# Side-chain replacements in a minibinder against a SprT-like protein

A histidine of the HExxH motif, the signature of zinc metalloproteases, marks the site studied here on a SprT-like domain-containing protein from Clostridiaceae. The binder is a 71-residue minibinder built from strands and loops. All structures and changes in binding are computed, and none is measured.

Target sequence: MGGSMHKIWNLNEVERVLTETGERAGLSTKGIPVSISDRMEKTMGSFVFKEKDGKVKAHEFRFSARLLSGEFDEEVVRNVIIHEYAHFYANVTTGRNNGHNAVFKNVCRSLGIPDDTLFTAPGTRVIRKKGYKLVCSTCGETVAVRRHRDAAVDIVKYKISGCCEAKIKAMMGYF

Starting binder: VSFTFEGYTVEFDGDDVYLYDEDGNEYSVEPFRLLDAPSEYYLYRFKDDNDNLVAELEVEAETGEFELYLD

Computed backbone of the complex, before any changes:
């Protein structure tokens, strides 16, 4: 019961991992904000930056409150934090966005973490998915439902409603 | 093209992104890049005239799918 819950992490502990990783890799994260977000349900961590004139300016590390809640074993949490550090290292040292390319993957390997999608959490069982209701601009009747942006855009651009022969608008939602 | 969500409209016009409300108030935008596993996003932070965050828009680079987070 109590023994099934893992470590609960606070901001200082997350920052300590970033600091220690920076010392190990030779690039400090000092001065880069770290935030914890309640809104990150499927994304556990992220690295935010700007890219300009062959330079990368690190802006922020973000981590989900869920990641830090005690749901995940300590090694999993540590690997997610170091994964975001690897993005920081790869992009700052090269002055360009590396995404998940070979430069990034080499950094992950040098830091001793997996170089693939780091983590698949058991999802929140969300039975409502993001989608687009295509509605008549005159009467509001739903004339189609699409799950992908491109499919919704095609309808908005090229179709009219059967009910009013009017333009179609896209309403994003979860359903 | 435009999408409406909870009283806000996000508009995509080429590389430009706009956010406005039901009253037509338009918010200033600051673009960023955002990486997470497994995806890359463009992040847009929208602010009012007092520099208060109103919303964040995350647009997946490969697909153009997006999430709008209201403050």
């Amino acid at each position: 019961m109590g023994g099934s819950m893992h470590k609960i992490w606070n901001l200082n502990e997350v920052e300590r991992v970033l600091t220690e990783t920076g010392e190990r890799a030779g690039l400090s994260t000092k001065g880069i904000p770290v935030s914890i977000s309640d809104r990150m349900e499927k994304t556990m961590g992220s690295f935010v930056f700007k890219e300009k004139d062959g330079k990368v300016k690190a802006h922020e590390f973000r981590f989900s409150a869920r990641l830090l809640s005690g749901e995940f074993d300590e090694e999993v949490v540590r690997n997610v934090i170091i994964h975001e550090y690897a993005h920081f290292y790869a992009n700052v040292t090269t002055g360009r966005n590396n995404g998940h390319n070979a430069v990034f993957k080499n950094v992950c390997r040098s830091l001793g973490i997996p170089d693939d999608t780091l983590f698949t959490a058991p999802g929140t069982r969300v039975i409502r998915k993001k989608g687009y209701k295509l509605v008549c601009s005159t009467c509001g009747e739903t004339v189609a439902v699409r799950r992908h942006r491109d499919a919704a855009v095609d309808i908005v651009k090229y179709k009219i409603s059967g009910c009013c022969e009017a333009k179609i608008k896209a309403m994003m939602g979860y359903f | 093209v435009s999408f409406t969500f909870e009283g806000y409209t996000v508009e995509f016009d080429g590389d430009d992104v706009y956010l406005y409300d039901e009253d037509g108030n338009e918010y200033s935008v600051e673009p960023f890049r955002l990486l997470d596993a497994p995806s890359e996003y463009y992040l847009y932070r929208f602010k009012d005239d007092n520099d208060n965050l109103v919303a964040e828009l995350e647009v997946e680079a490969e697909t153009g799918e997006f999430e709008l987070y209201l403050d």

In the starting model, one binder strand pairs with target Phe47 and Phe49, and the loop after it approaches target His87 and His100. Another strand pairs with target Ala170 and Met172, while nearby aromatic side chains gather around target Tyr132 and Arg149. Every replacement is made in the binder and compared with the baseline, the best design so far.

## Arg33 to Asn and Glu67 to Gln

With Arg33 to Asn and Glu67 to Gln, predicted binding falls sharply. Arg33 packs against target Phe49 and forms a salt bridge with Glu51, while Glu67 meets target Lys130 and hydrogen-bonds to Tyr174. Both replacements remove a charge, but the new complex cannot be placed reliably, so the cause is unresolved.

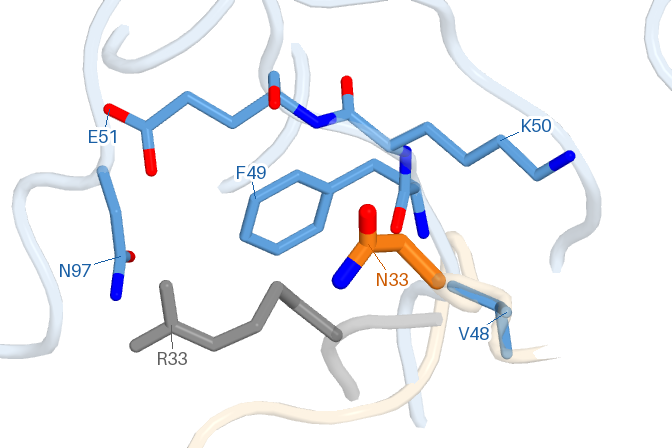
Arg33 to Asn near target Phe49 and Glu51, with the variant laid onto the earlier pose, the old side chain gray, the new one orange and target residues blue. Each close-up shows one of several predicted models, with close polar atoms joined by dashes; the discussion ignores those that don't recur across predictions.

## Leu35 to Thr

Swapped into the baseline, Leu35 to Thr leaves predicted binding about the same. Threonine keeps the backbone hydrogen bond to target Phe47 and the packing against Phe49 and His87, but no longer reaches Gly99. Leucine's extra reach appears dispensable, though the starting design remains the baseline.

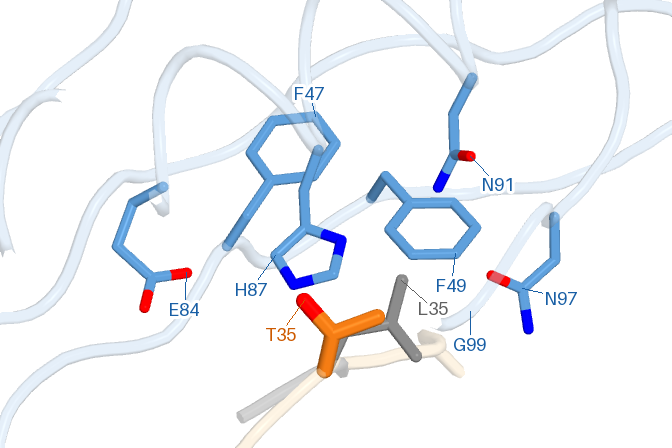
Leu35 to Thr among target Phe47, Phe49, His87 and Gly99.

## Tyr69 to Gln

The predicted effect of Tyr69 to Gln is detrimental. Tyr69 only grazes target Arg39, and the glutamine design has no dependable pose. So light a contact does not explain the loss; the ring may instead support the binder's own sheet.

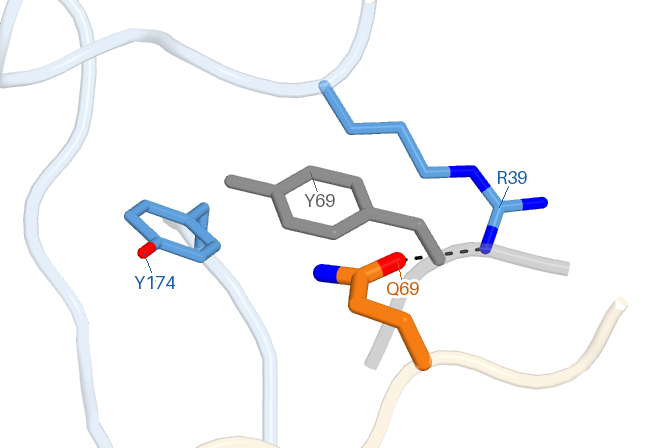
Tyr69 to Gln near target Arg39 and Tyr174.

## Pro38 to Asp

With Pro38 to Asp present, the binder's modelled hold tightens greatly. Both side chains merely brush target His100 and Thr117, but their neighbors change. Binder Asp36 gains a backbone hydrogen bond to target His87, and Ala37 gains one to His100 while leaving Thr117. Removing proline's rigid ring plausibly lets the loop settle against the histidines. This design becomes the baseline.

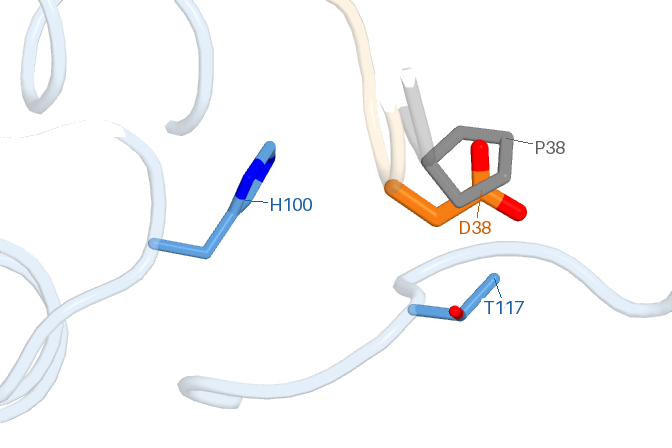
Pro38 to Asp beside target His100 and Thr117.

## Asp36 to Ser and Leu43 to Phe

If Asp36 to Ser and Leu43 to Phe are made together, predicted binding drops steeply. Serine keeps the backbone bonds to the target histidines but loses the hydrogen bond to target Thr43. Phenylalanine rests on target Val48, as leucine does. The missing bond is a likely contributor, although the bulkier ring may also be at fault.

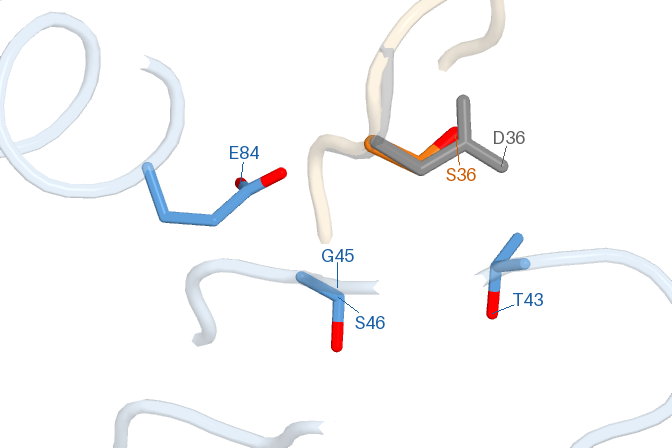
Asp36 to Ser near target Thr43, Ser46 and Glu84.

## Glu40 to Met

Introduced alone, Glu40 to Met impairs predicted binding. Glutamate hydrogen-bonds to target Asn97, whereas methionine hardly meets it. A thioether is a poor substitute for a carboxylate as an acceptor, which suggests that this polar contact matters.

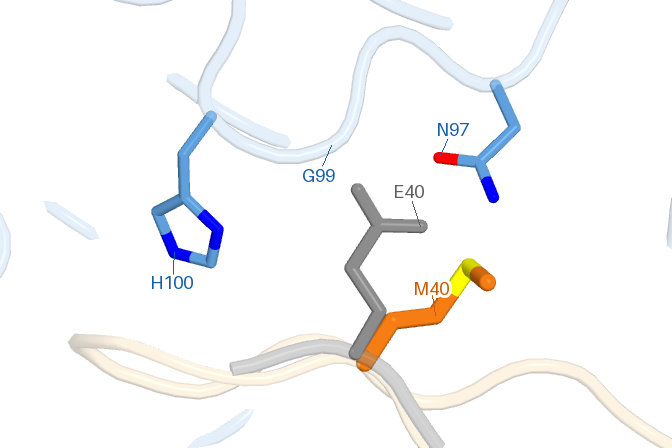
Glu40 to Met near target Asn97, Gly99 and His100.

## Arg33 to Ile and Leu34 to Met

The computed effect of Arg33 to Ile with Leu34 to Met is favorable. In the baseline, Arg33 no longer bridges to target Glu51, and isoleucine preserves its backbone bond and packing with Phe49. Methionine covers target Ser46 and Val48, as leucine does. A β-branched residue may steady the paired strand, or flexible methionine may fit better, but the contacts do not decide between them. Both replacements enter the baseline.

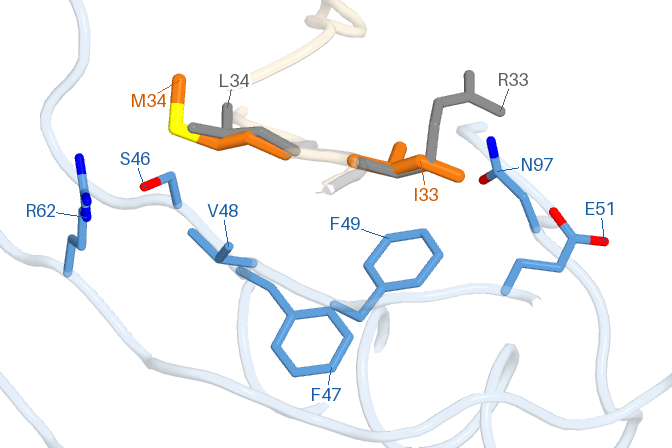
Arg33 to Ile and Leu34 to Met along target Ser46, Val48 and Phe49.

## Thr4 to Glu and Phe12 to Gln

With Thr4 to Glu and Phe12 to Gln, the predicted hold loosens. Position 4 loses its backbone pairing with target Ala170 and Met172. Gln12 gives up most of the ring's contact with target Arg149, and binder Gly64 loses its backbone bond to that arginine. This whole patch appears to slacken, and either replacement could be responsible.

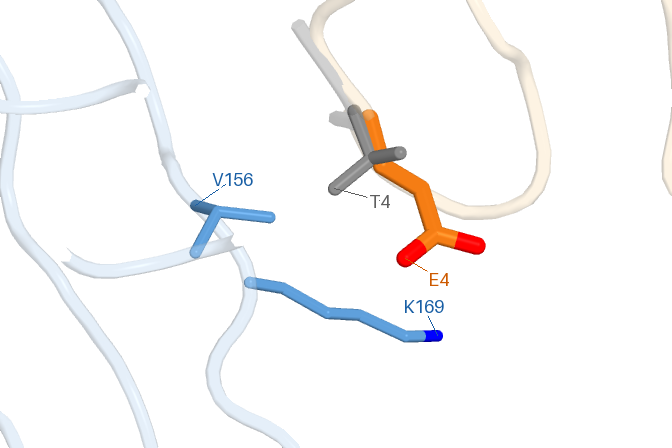
Thr4 to Glu near target Val156 and Lys169, with the old binder laid onto the new pose.

## Thr4 to Asn and Asp36 to Tyr

When Thr4 to Asn is combined with Asp36 to Tyr, predicted binding goes down markedly. Asn4 retains the strand pairing and adds packing on target Met171. Tyr36 lies against target Thr43 and Ser46 but loses the hydrogen bond to Thr43 and the backbone bonds to His87 and His100. The ring probably displaces the loop, making it the likelier cause, although it is not tested alone.

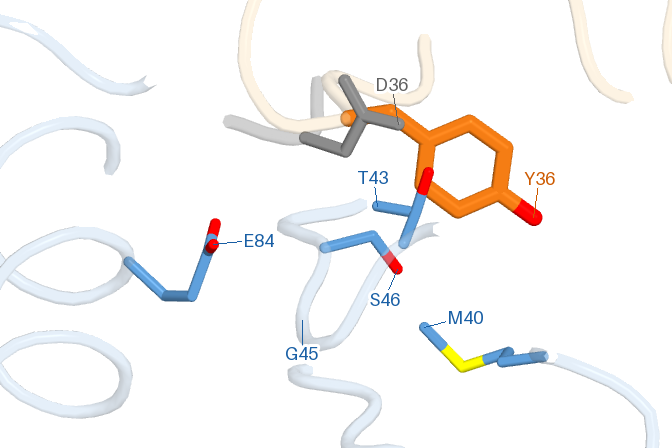
Asp36 to Tyr near target Thr43, Ser46 and Glu84.

## Phe5 to Tyr

Placed in the baseline, Phe5 to Tyr does not appreciably alter predicted binding. Either ring lies across target Met172, Gly173 and Tyr174. The added hydroxyl finds no target partner, and the baseline keeps phenylalanine.

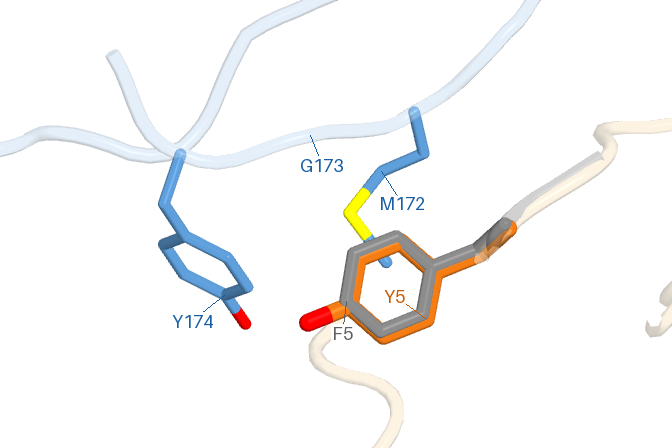
Phe5 to Tyr against target Met172, Gly173 and Tyr174.

## Pro31 to Trp and Glu56 to Tyr

The modelled effect of Pro31 to Trp with Glu56 to Tyr is unfavorable. Tryptophan, like proline, only skims target Lys50. Tyr56 trades a salt bridge with target Arg62 for a neutral hydrogen bond. Weaker charge pairing could explain the decline, as could an altered backbone at position 31.

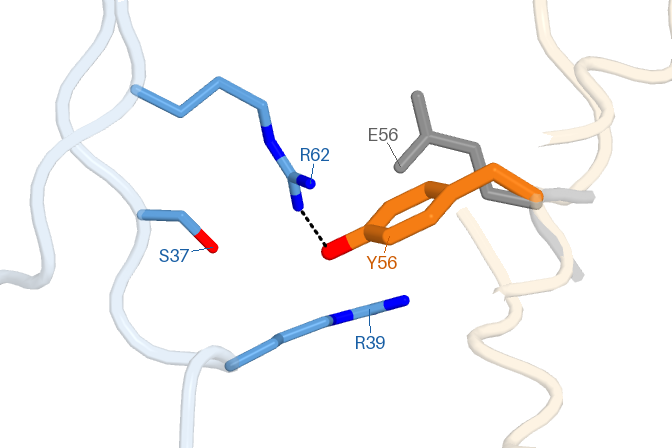
Glu56 to Tyr near target Arg39 and Arg62.

## Gly64 to Asn

With Gly64 to Asn, the binder's predicted grip holds steady. Asparagine keeps the backbone bond to target Arg149 and adds packing against it. Nearby, binder Phe66 gains a backbone bond to target Lys130 as Glu67 loses contact with that lysine. These changes yield no clear benefit, and glycine stays.

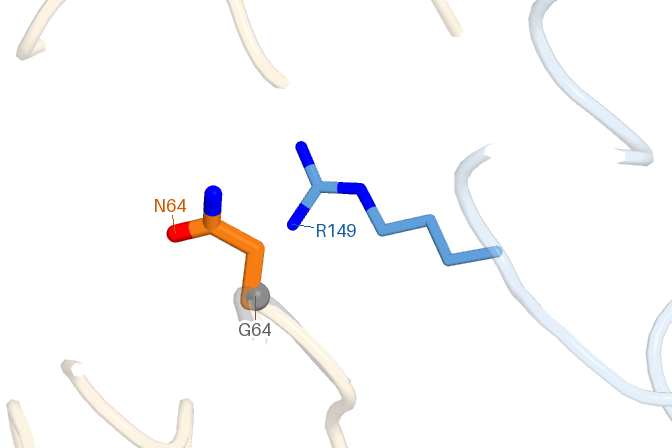
Gly64 to Asn beside target Arg149.

## Phe12 to Tyr and Leu35 to Trp

If the binder receives Phe12 to Tyr and Leu35 to Trp, predicted binding falls heavily. No trustworthy pose emerges. In the baseline, Phe12 rests on target Arg149 and Leu35 sits among target Phe49, His87 and Gly99. That space accepts the smaller threonine and may be too tight for an indole, but the hydroxyl at position 12 cannot be ruled out.

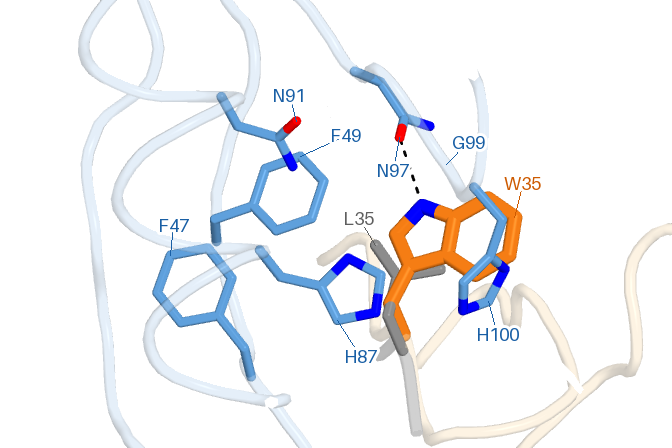
Leu35 to Trp among target Phe49, His87, Gly99 and His100.

## Val1 to Trp and Ala37 to Thr

Added to the baseline, Val1 to Trp and Ala37 to Thr weaken predicted binding. Thr37 retains the backbone bond to target His100. Trp1 extends beyond target Val153 to Arg149, Ala152 and Ala170. However, binder Phe3 and Gly64 lose their contacts with Arg149, and Thr4 loses its backbone bond to Ala170. The indole may crowd out established contacts, though Thr37 could share the cost.

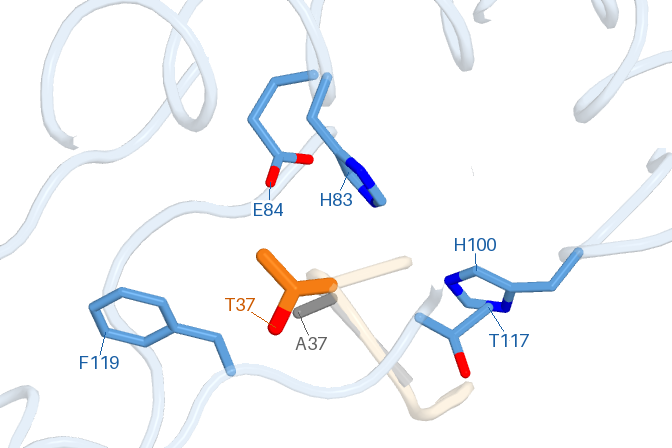
Ala37 to Thr near target Glu84, His100 and Thr117.

## Glu40 to Ser and Tyr41 to Leu

The effect of Glu40 to Ser with Tyr41 to Leu is a predicted loss of binding. Serine appears too short to keep the hydrogen bond to target Asn97, and leucine drops tyrosine's faint contact with target Thr43. The result agrees with the methionine design at position 40, although Leu41 may contribute.

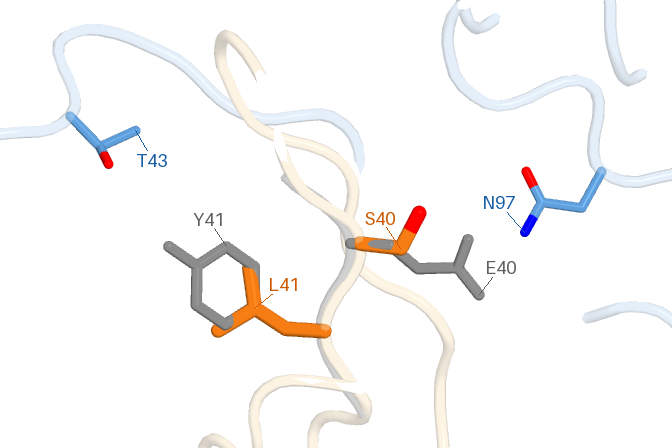
Glu40 to Ser and Tyr41 to Leu near target Thr43 and Asn97.

## Arg45 to Met and Glu67 to Asp

Provided Arg45 to Met and Glu67 to Asp are both present, the modelled hold tightens. Arg45 places a positive charge close to target Arg62, whereas neutral methionine lightly touches target His59, Glu60 and Arg62. Asp67 keeps the hydrogen bond to target Tyr174 and stops packing on Lys130, which gains a backbone bond with binder Phe66. Binder Glu58 loses its salt bridge to Arg62. Relief of repulsion is a plausible reason for the gain, but neither replacement is isolated. Both are carried forward.

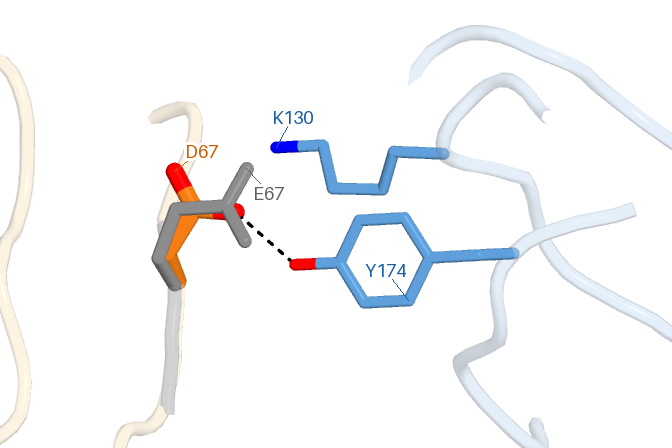
Glu67 to Asp near target Lys130 and Tyr174.

## The final design

The best design overall combines Arg33 to Ile, Leu34 to Met, Pro38 to Asp, Arg45 to Met and Glu67 to Asp. Its interface is modelled with confidence, and its predicted binding is far stronger than that of the starting binder.

Final binder: VSFTFEGYTVEFDGDDVYLYDEDGNEYSVEPFIMLDADSEYYLYMFKDDNDNLVAELEVEAETGEFDLYLD

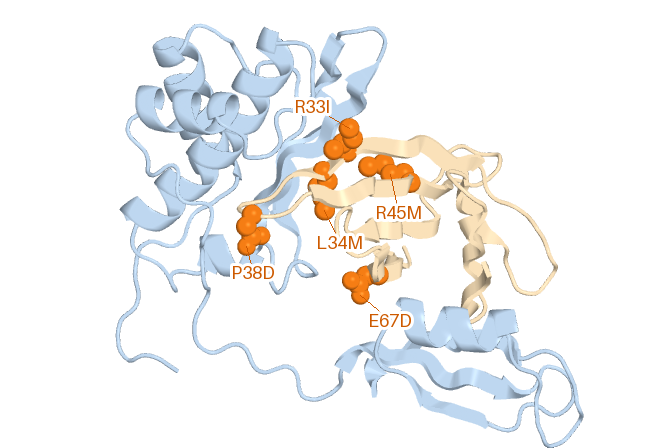
The whole final complex, with the target pale blue, the binder pale orange and side chains that differ from the start as orange spheres.

## What the target wants from a binder

The predictions favor a binder that pairs its backbone with two target strands, through binder positions 33 and 35 at Phe49 and Phe47, and position 4 at Ala170 and Met172. Along the first, they favor nonpolar side chains at 32 to 34 and a modest one, leucine or threonine, at 35. Near the second, the best design keeps aromatic rings at 3, 5, 12 and 66 against target Tyr132, Arg149, Met172 and Tyr174.

The loop fares best with aspartate rather than proline at 38 and its backbone bonded to target His87 and His100. Acidic side chains are favored at 36 for target Thr43, at 40 for Asn97, at 56 for Arg62 and at 67 for Tyr174, with a neutral residue at 45. Among these carboxylates, only Glu40 is tested alone.

The predictions argue against methionine at 40 and glutamine at 69. Less certainly, because the evidence comes from paired replacements, they discourage large rings at 1, 35 and 36 and a positive charge facing target Arg62.